Target, an acyl-CoA thioesterase from Flavobacteriales: MKSRQSGIFVRWSAFALYPRIMVHKYEMRVRYSDTDQMQRLHHAAYVEYLEVVRIEFLRALGFSYSRLEQSGYLLPVNTLQVKYHRGVEYDEVLSFDTRVKVNSEIRLTFASEIHAADALVATATVELACIDSVRHRPCRLPEDLLHALQKASTEVE

Starting binder, an 83-residue minibinder: GKSLEERKKELVEKYKKRDPNSPRYILAKFLLLGSPEPSEKYEVTFDKENFKKESEELIKDLEDDKELRKFAEDKFKKFSRIF

Folding the sequences together gives this model.
């Protein structure tokens, strides 16, 4: 199973196999509004960027986040971890290499390695729990989504 | 007075001096500051409960600086939605 990116710089999303694990690749440029007066990216801006990345990860699997929410499924963050290795500045391009792990029928974890100009600038893990939007209680992921995530998290021979 | 950016840095340094391993210092860096310097390594780990608790405590600690308090409140509100 292959996914190819097409399109131009600023924002793109694709899956790649390397060495036999699906890795979602996404690029975005650091916006001025996300930086401080020294033009350095705010630590917390990664939270918003990581949200975009996982939304696009799901879209590349054929699942719209907005339609999941309209269907009564919420995927709030249960736990967020970011390790910052070096700062980035306005107008730098961030490359996100992201994998998914299915922890259970309810929980999944996105792990991202983030590079700027081929240097590692941060790593992150974001654990989500599937919640029923009506009762706000844990629920199973939709079966088709769960199946797609499981395939994306497994080594391909 | 001092600029907002200057007051952010002073506050974070104050918490660092008290306890460089405290959740308050870590949260203040996360909500208020830009990227670390190239040689600085830094890690945050949050769940819904600790993010809410530490953010509210930080905001409460800012009663005497309305502008910085509002900045922190806006960041807290903005990022609470993901949890």

The site combined a helical face of the target (H43, A44, V47, E48), a strand running from N78 to Y84, and nearby loops carrying D36, R40, L41 and G87. In the starting model, the binder's second and fourth helices met the helical face, its strand paired with the target's strand, and its loop around residues 33 to 37 lay across target H43. Every structure here was computed, and every change in binding reflects a model's assessment of the interface, not a measurement.

Each round began from the parent, the best design so far. Below, residues belong to the binder unless identified as the target's.

The first round made the substitution T45→V in the binder's strand, where threonine hydrogen-bonded to target Q81. Predicted affinity was essentially unchanged, and the parent stayed. Valine, similar in shape but lacking the hydroxyl, simply rested against the glutamine, so the hydrogen bond seemed dispensable.

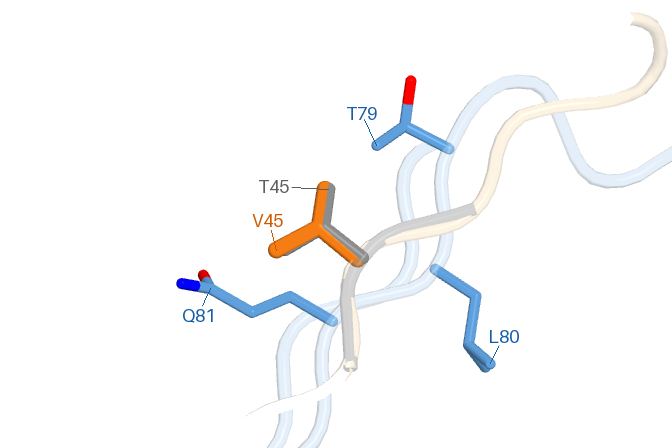
T45→V near target T79, L80 and Q81, with the old side chain in gray, the new one in orange and the target's residues in blue. Dashes in these pictures mark polar contacts in a single prediction; the discussion ignores those that don't recur across predictions.

Round two replaced the same Q81-bonding threonine with a longer side chain, T45→M. This too made no real difference to predicted binding and was not kept. Methionine lay against target Q81, and L33 gained a backbone-mediated hydrogen bond to target H42. The position apparently required neither a hydroxyl nor a branched shape.

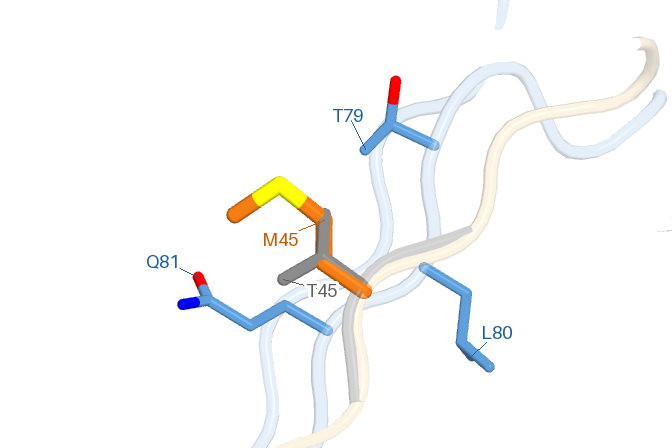
T45→M beside target T79, L80 and Q81.

Round three combined G34→A in the loop with Y42→F in the strand. The glycine's backbone had hydrogen-bonded to target H43, while the tyrosine sat against target H43 and Y84 and paired with the Y84 backbone. Predicted affinity rose sharply, and this variant became the parent. A34 kept the hydrogen bond and added contact with target D36 and R40, F42 retained the tyrosine's contacts, and P38 now reached target R86. The added methyl may have filled a small gap and steadied the loop, and the ring may have fitted better without its hydroxyl, but the two effects could not be separated.

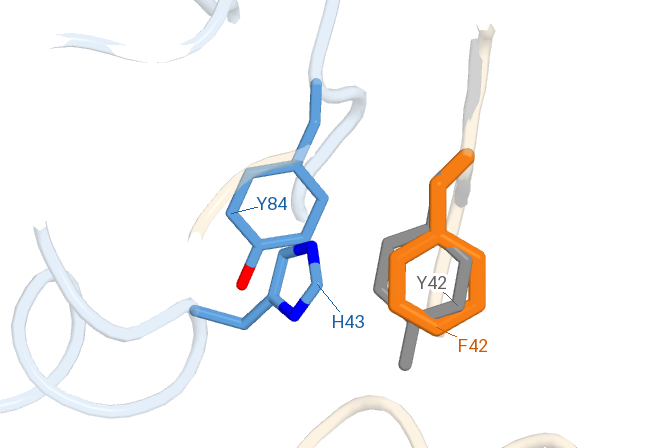
Y42→F with target H43 and Y84.

Round four brought E5→D, E43→A and D47→G. In the first helix, E5 touched target Q37 and lay near the like-charged target D36. E43 hydrogen-bonded to target Q81 and leaned on target K83, while D47 only grazed target N78 and T79. The variant was a far poorer predicted binder and was dropped. The model could not place it reliably, so there were no new contacts to interpret. Removing a strand side chain and putting flexible glycine just past the strand might have loosened that edge.

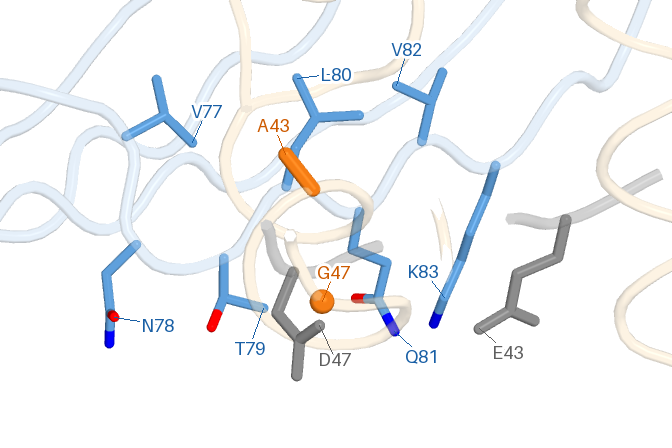
E43→A and D47→G alongside target V77 to K83, with the variant superimposed on the parent's pose.

In round five the substitutions were L33→Q and F42→V. The leucine had bonded to target H43 through its backbone, and the phenylalanine's ring lay against target H43 and Y84. Together they were predicted to impair binding severely, and the parent stood. Q33 kept a backbone bond and V42 still reached both target residues, but K29 no longer rested on target H43, nor V44 on target V82. A smaller side chain at 42 or a polar one at 33 could each have weakened the hydrophobic support of this region.

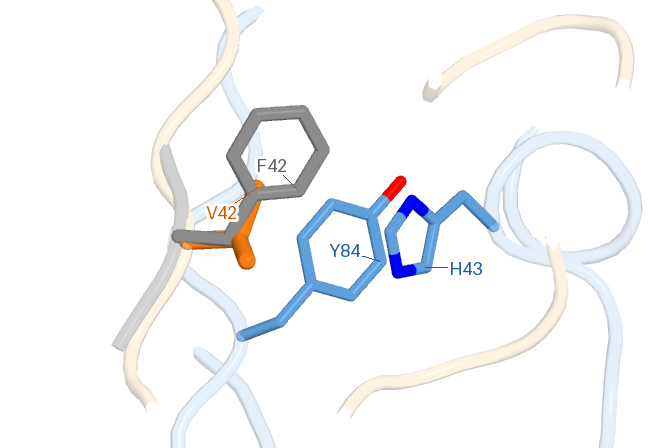
F42→V next to target H43 and Y84.

Round six paired V44→F with the C-terminal F83→Q. The valine had nestled against target V82 and Y84, pairing with the V82 backbone, and F83 had covered target V77. Predicted affinity fell steeply, so neither was kept. F44 held the backbone pairing, but its side chain met target L80 instead. Q83 made only glancing contact, and I82 lost its backbone bond to target V77. The ring may have been too large for the valine's space, and glutamine was probably a poor cover for a nonpolar patch.

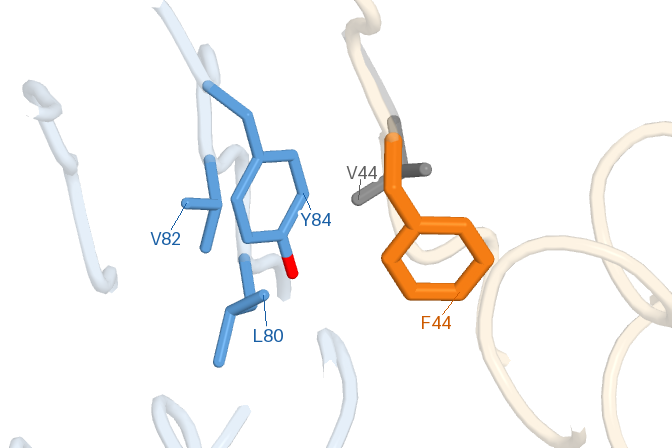
V44→F among target L80, V82 and Y84.

Round seven tested S35→Y alone, at a loop serine hydrogen-bonded to the backbone of target L41. Predicted binding stayed about level, and serine remained. The tyrosine spread over target H43 and the stretch from Y84 to G87, but the bonds to L41 disappeared, as did the one between P36 and target G87. New surface contact seemed merely to offset what was lost.

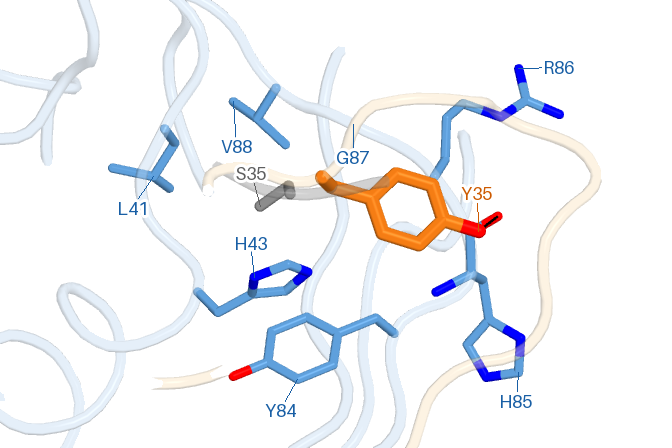
S35→Y with target L41, H43 and Y84 to V88.

Round eight applied A34→G and S35→P, changing the alanine that touched target D36 and R40 and the serine that bonded to target L41. Predicted affinity was much lower, and the pair was discarded. Glycine gave up the alanine's side-chain contacts. Proline, which has no backbone NH to donate, lay against target L41, H42, H43 and G87 without the serine's hydrogen bonds. Since tyrosine had shed those bonds at no net cost, the missing methyl or proline's rigid backbone seemed likelier causes.

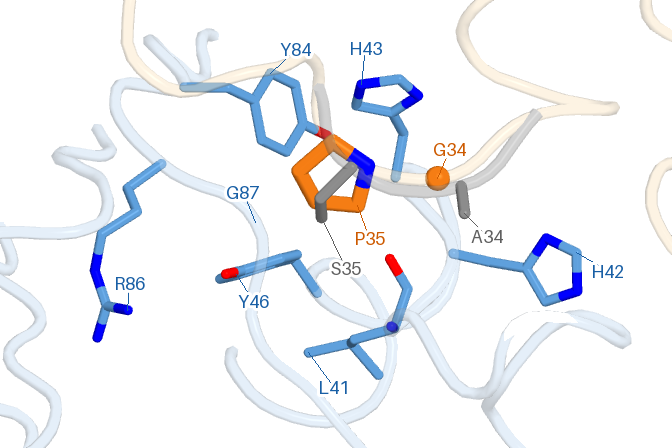
A34→G and S35→P amid target L41, H42, H43, Y46, Y84, R86 and G87.

Round nine introduced A34→W and P38→Y, where the old side chains met target D36 and R40, and target R86, respectively. This was a much poorer predicted binder and went no further. Tryptophan extended to target H42 but lost the backbone hydrogen bond to target H43, while Y38 only skimmed target H85 and R86. The indole may have pushed the loop out of position, though losing the proline could also have mattered.

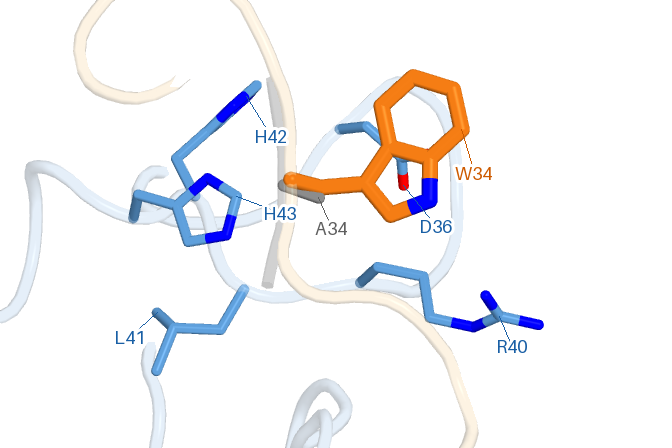
A34→W beside target D36, R40, L41, H42 and H43.

Round ten combined E5→D, L32→F and E40→A. E5 sat by target D36 and Q37, L32 brushed target H42, and E40 was marginally in reach of target Y84 and H85. Predicted affinity hardly moved, and the parent was retained. D5 hydrogen-bonded to the target Q37 backbone but remained near D36, and the other two stayed peripheral. K48 gained a backbone bond to target N78, while the loop lost some of its own. With D5 tolerated here, round four's decline more plausibly involved position 43 or 47.

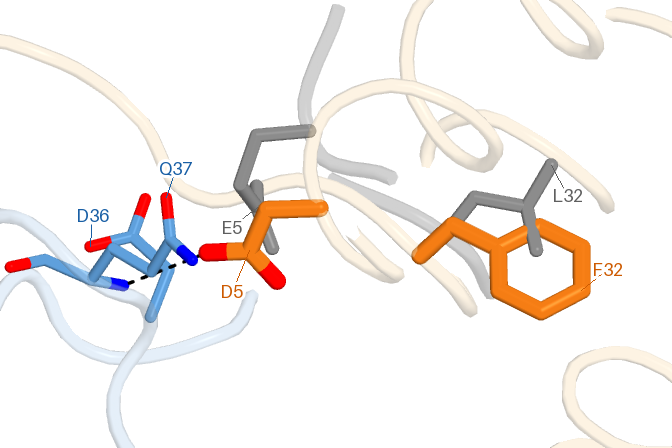
E5→D and L32→F, shown with target D36 and Q37.

Round eleven made a single substitution, P36→G. The proline had rested against target H43 and Y84 and shared a backbone hydrogen bond with target G87. The change was predicted to improve binding, and it was carried forward. Yet glycine scarcely reached G87, P38 left target R86, and E43 lost its bond to target Q81, so the contacts did not explain the gain. Perhaps the freer backbone relieved strain in the loop.

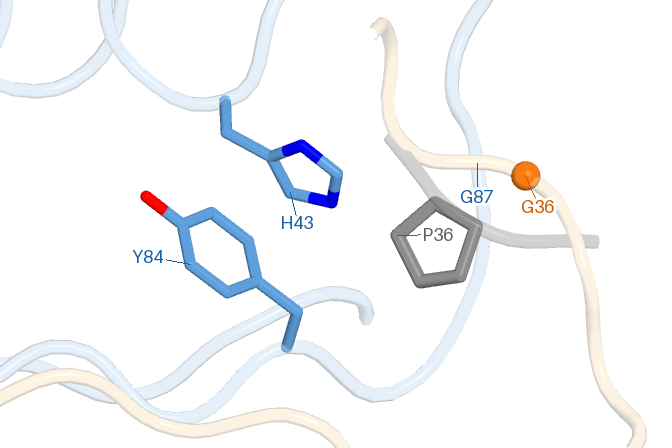
P36→G near target H43, Y84 and G87.

Round twelve tried L32→R at the end of the second helix, where leucine had only slight contact with target H42. Predicted affinity dropped markedly, and leucine stayed. Arginine was just as peripheral, but K29 lost its hold on target H43 and F30 lost a backbone bond to target A44. Given that phenylalanine had been tolerated, a nonpolar residue here probably helped position the helix, an indirect role that a charged one filled poorly.

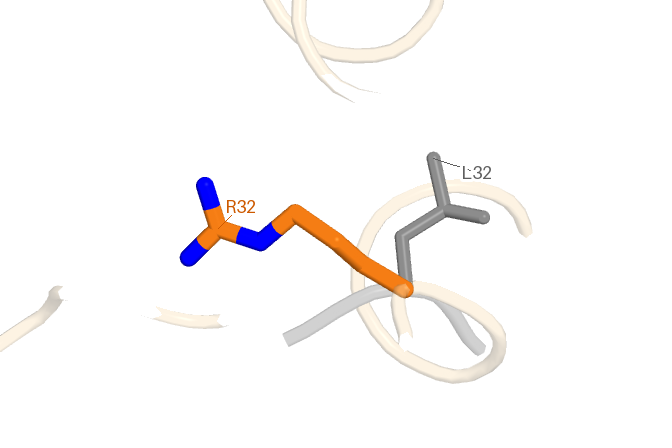
L32→R, with no target residue close enough to be drawn.

Round thirteen made F30→I, V44→I and K78→R. F30 had lain across target H43, A44 and V47, and V44 against target V82 and Y84. K78, in the fourth helix, formed a salt bridge with target E48 close to the like-charged target R31. The set was predicted to impair binding greatly and was rejected. R78 preserved the salt bridge, but I30 and I44 made only backbone bonds, the latter now to target L80, and K29 lost target H43. The lost nonpolar contacts at 30 and 44 were the likeliest explanation.

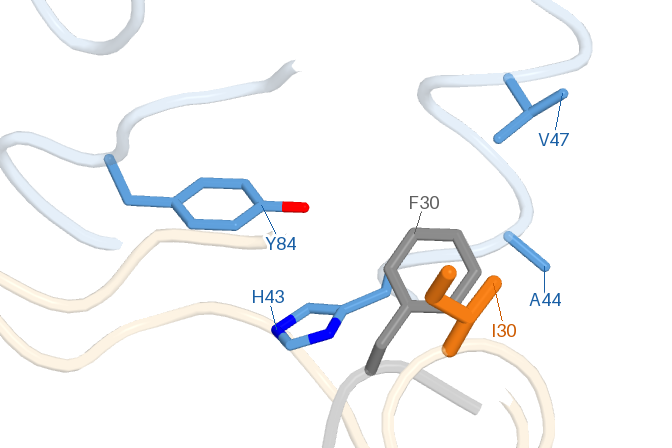
F30→I with target H43, A44, V47 and Y84.

Round fourteen returned to S35→Y, now next to G36, with the serine still bonded to the target L41 backbone. Predicted affinity was again about the same, and the parent held. This time tyrosine kept the backbone pairing with L41, covered target H43 and Y84 to G87, and hydrogen-bonded to the target H85 backbone. Why these extra contacts brought no benefit was unclear.

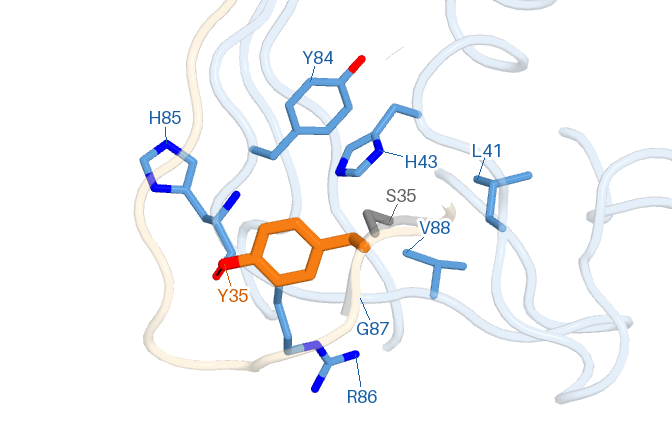
S35→Y in the G36 background, with target L41, H43 and Y84 to V88.

Round fifteen coupled F46→L with K78→R. F46 paired with target L80 through its backbone, and K78 bridged to target E48. The variant was a comparable predicted binder and was not adopted. Leucine kept the pairing, and arginine's broad guanidinium group bridged to both target D34 and E48, though still near target R31. Meanwhile V44 lost its side-chain contacts with target V82 and Y84, so a gain and a loss may have cancelled.

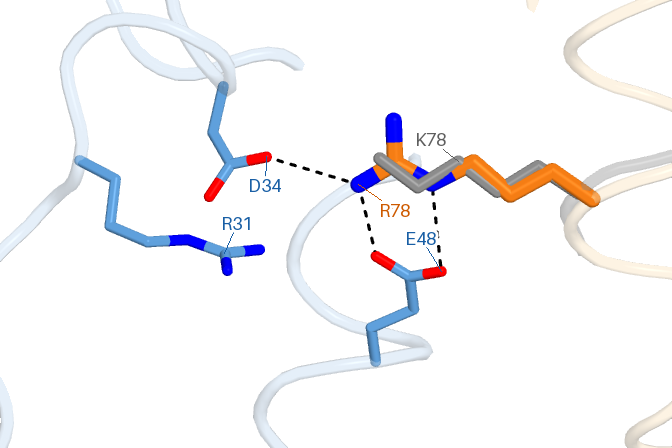
K78→R with target R31, D34 and E48.

Round sixteen tested K16→R in the first helix, at a lysine with no consistent target contact. Predicted binding was unaffected, and lysine was kept. Arginine also stayed clear of the target, as suited a conservative change away from the interface.

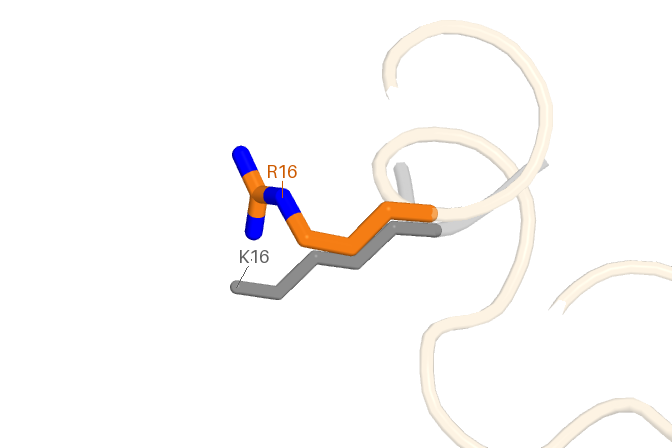
K16→R, with no target residue within drawing range.

Round seventeen combined D47→T, K78→R and F79→I. D47 had just reached target N78, K78 bridged to target E48, and F79 sat on target A44 and V47. Predicted affinity was higher, and all three were kept. T47 remained marginal, R78 bridged to target D34 and E48, and I79 touched target A44, V47 and E48. K75 also came against target H42, and E43 regained its bond to target Q81. The smaller isoleucine may have let the helix settle more snugly, but no substitution was isolated, and R78 had brought no net gain in its earlier combinations.

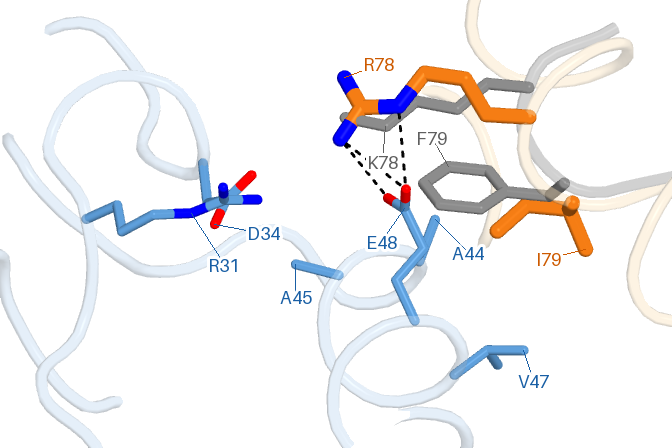
K78→R and F79→I with target R31, D34, A44, A45, V47 and E48.

That variant was the best of the run. It carried G34→A, P36→G, Y42→F, D47→T, K78→R and F79→I, had a confidently modelled interface, and was a far better predicted binder than the starting design.

Final binder: GKSLEERKKELVEKYKKRDPNSPRYILAKFLLLASGEPSEKFEVTFTKENFKKESEELIKDLEDDKELRKFAEDKFKRISRIF

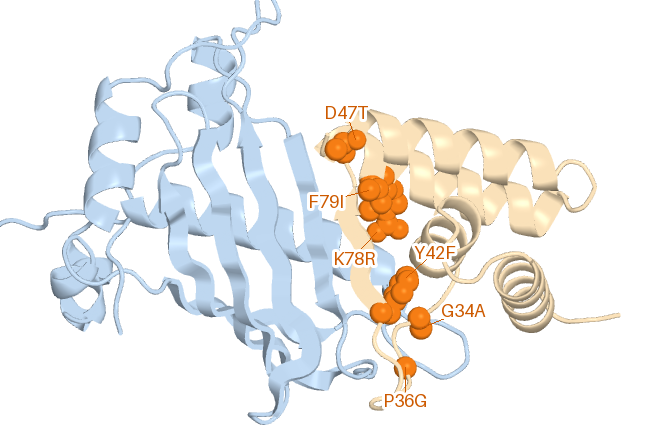
The whole final complex, with the target in pale blue, the binder in pale orange and side chains that differ from the start as orange spheres.

For this target, the predictions favored a binder strand paired through positions 42, 44 and 46 with target Y84, V82 and L80, carrying phenylalanine at 42 and a compact valine at 44. They favored nonpolar cover for target H43, A44, V47 and V77, supplied by F30, I79, I82 and F83, and a positive side chain at 78 facing target E48, with arginine also reaching target D34. In the loop over target H43, the preferred residues were alanine at 34 and glycine at 36, the latter being the only gain traced to a single substitution. Position 45 accepted polar or nonpolar side chains, and 35 accepted serine or tyrosine.

The clearest thing to avoid was arginine at 32, where leucine or phenylalanine served. The predictions also disfavored, though only in combinations, glycine or tryptophan at 34, proline at 35, tyrosine at 38, smaller side chains at 30 and 42, larger ones at 44, glutamine at 33 or 83, and alanine at 43 together with glycine at 47.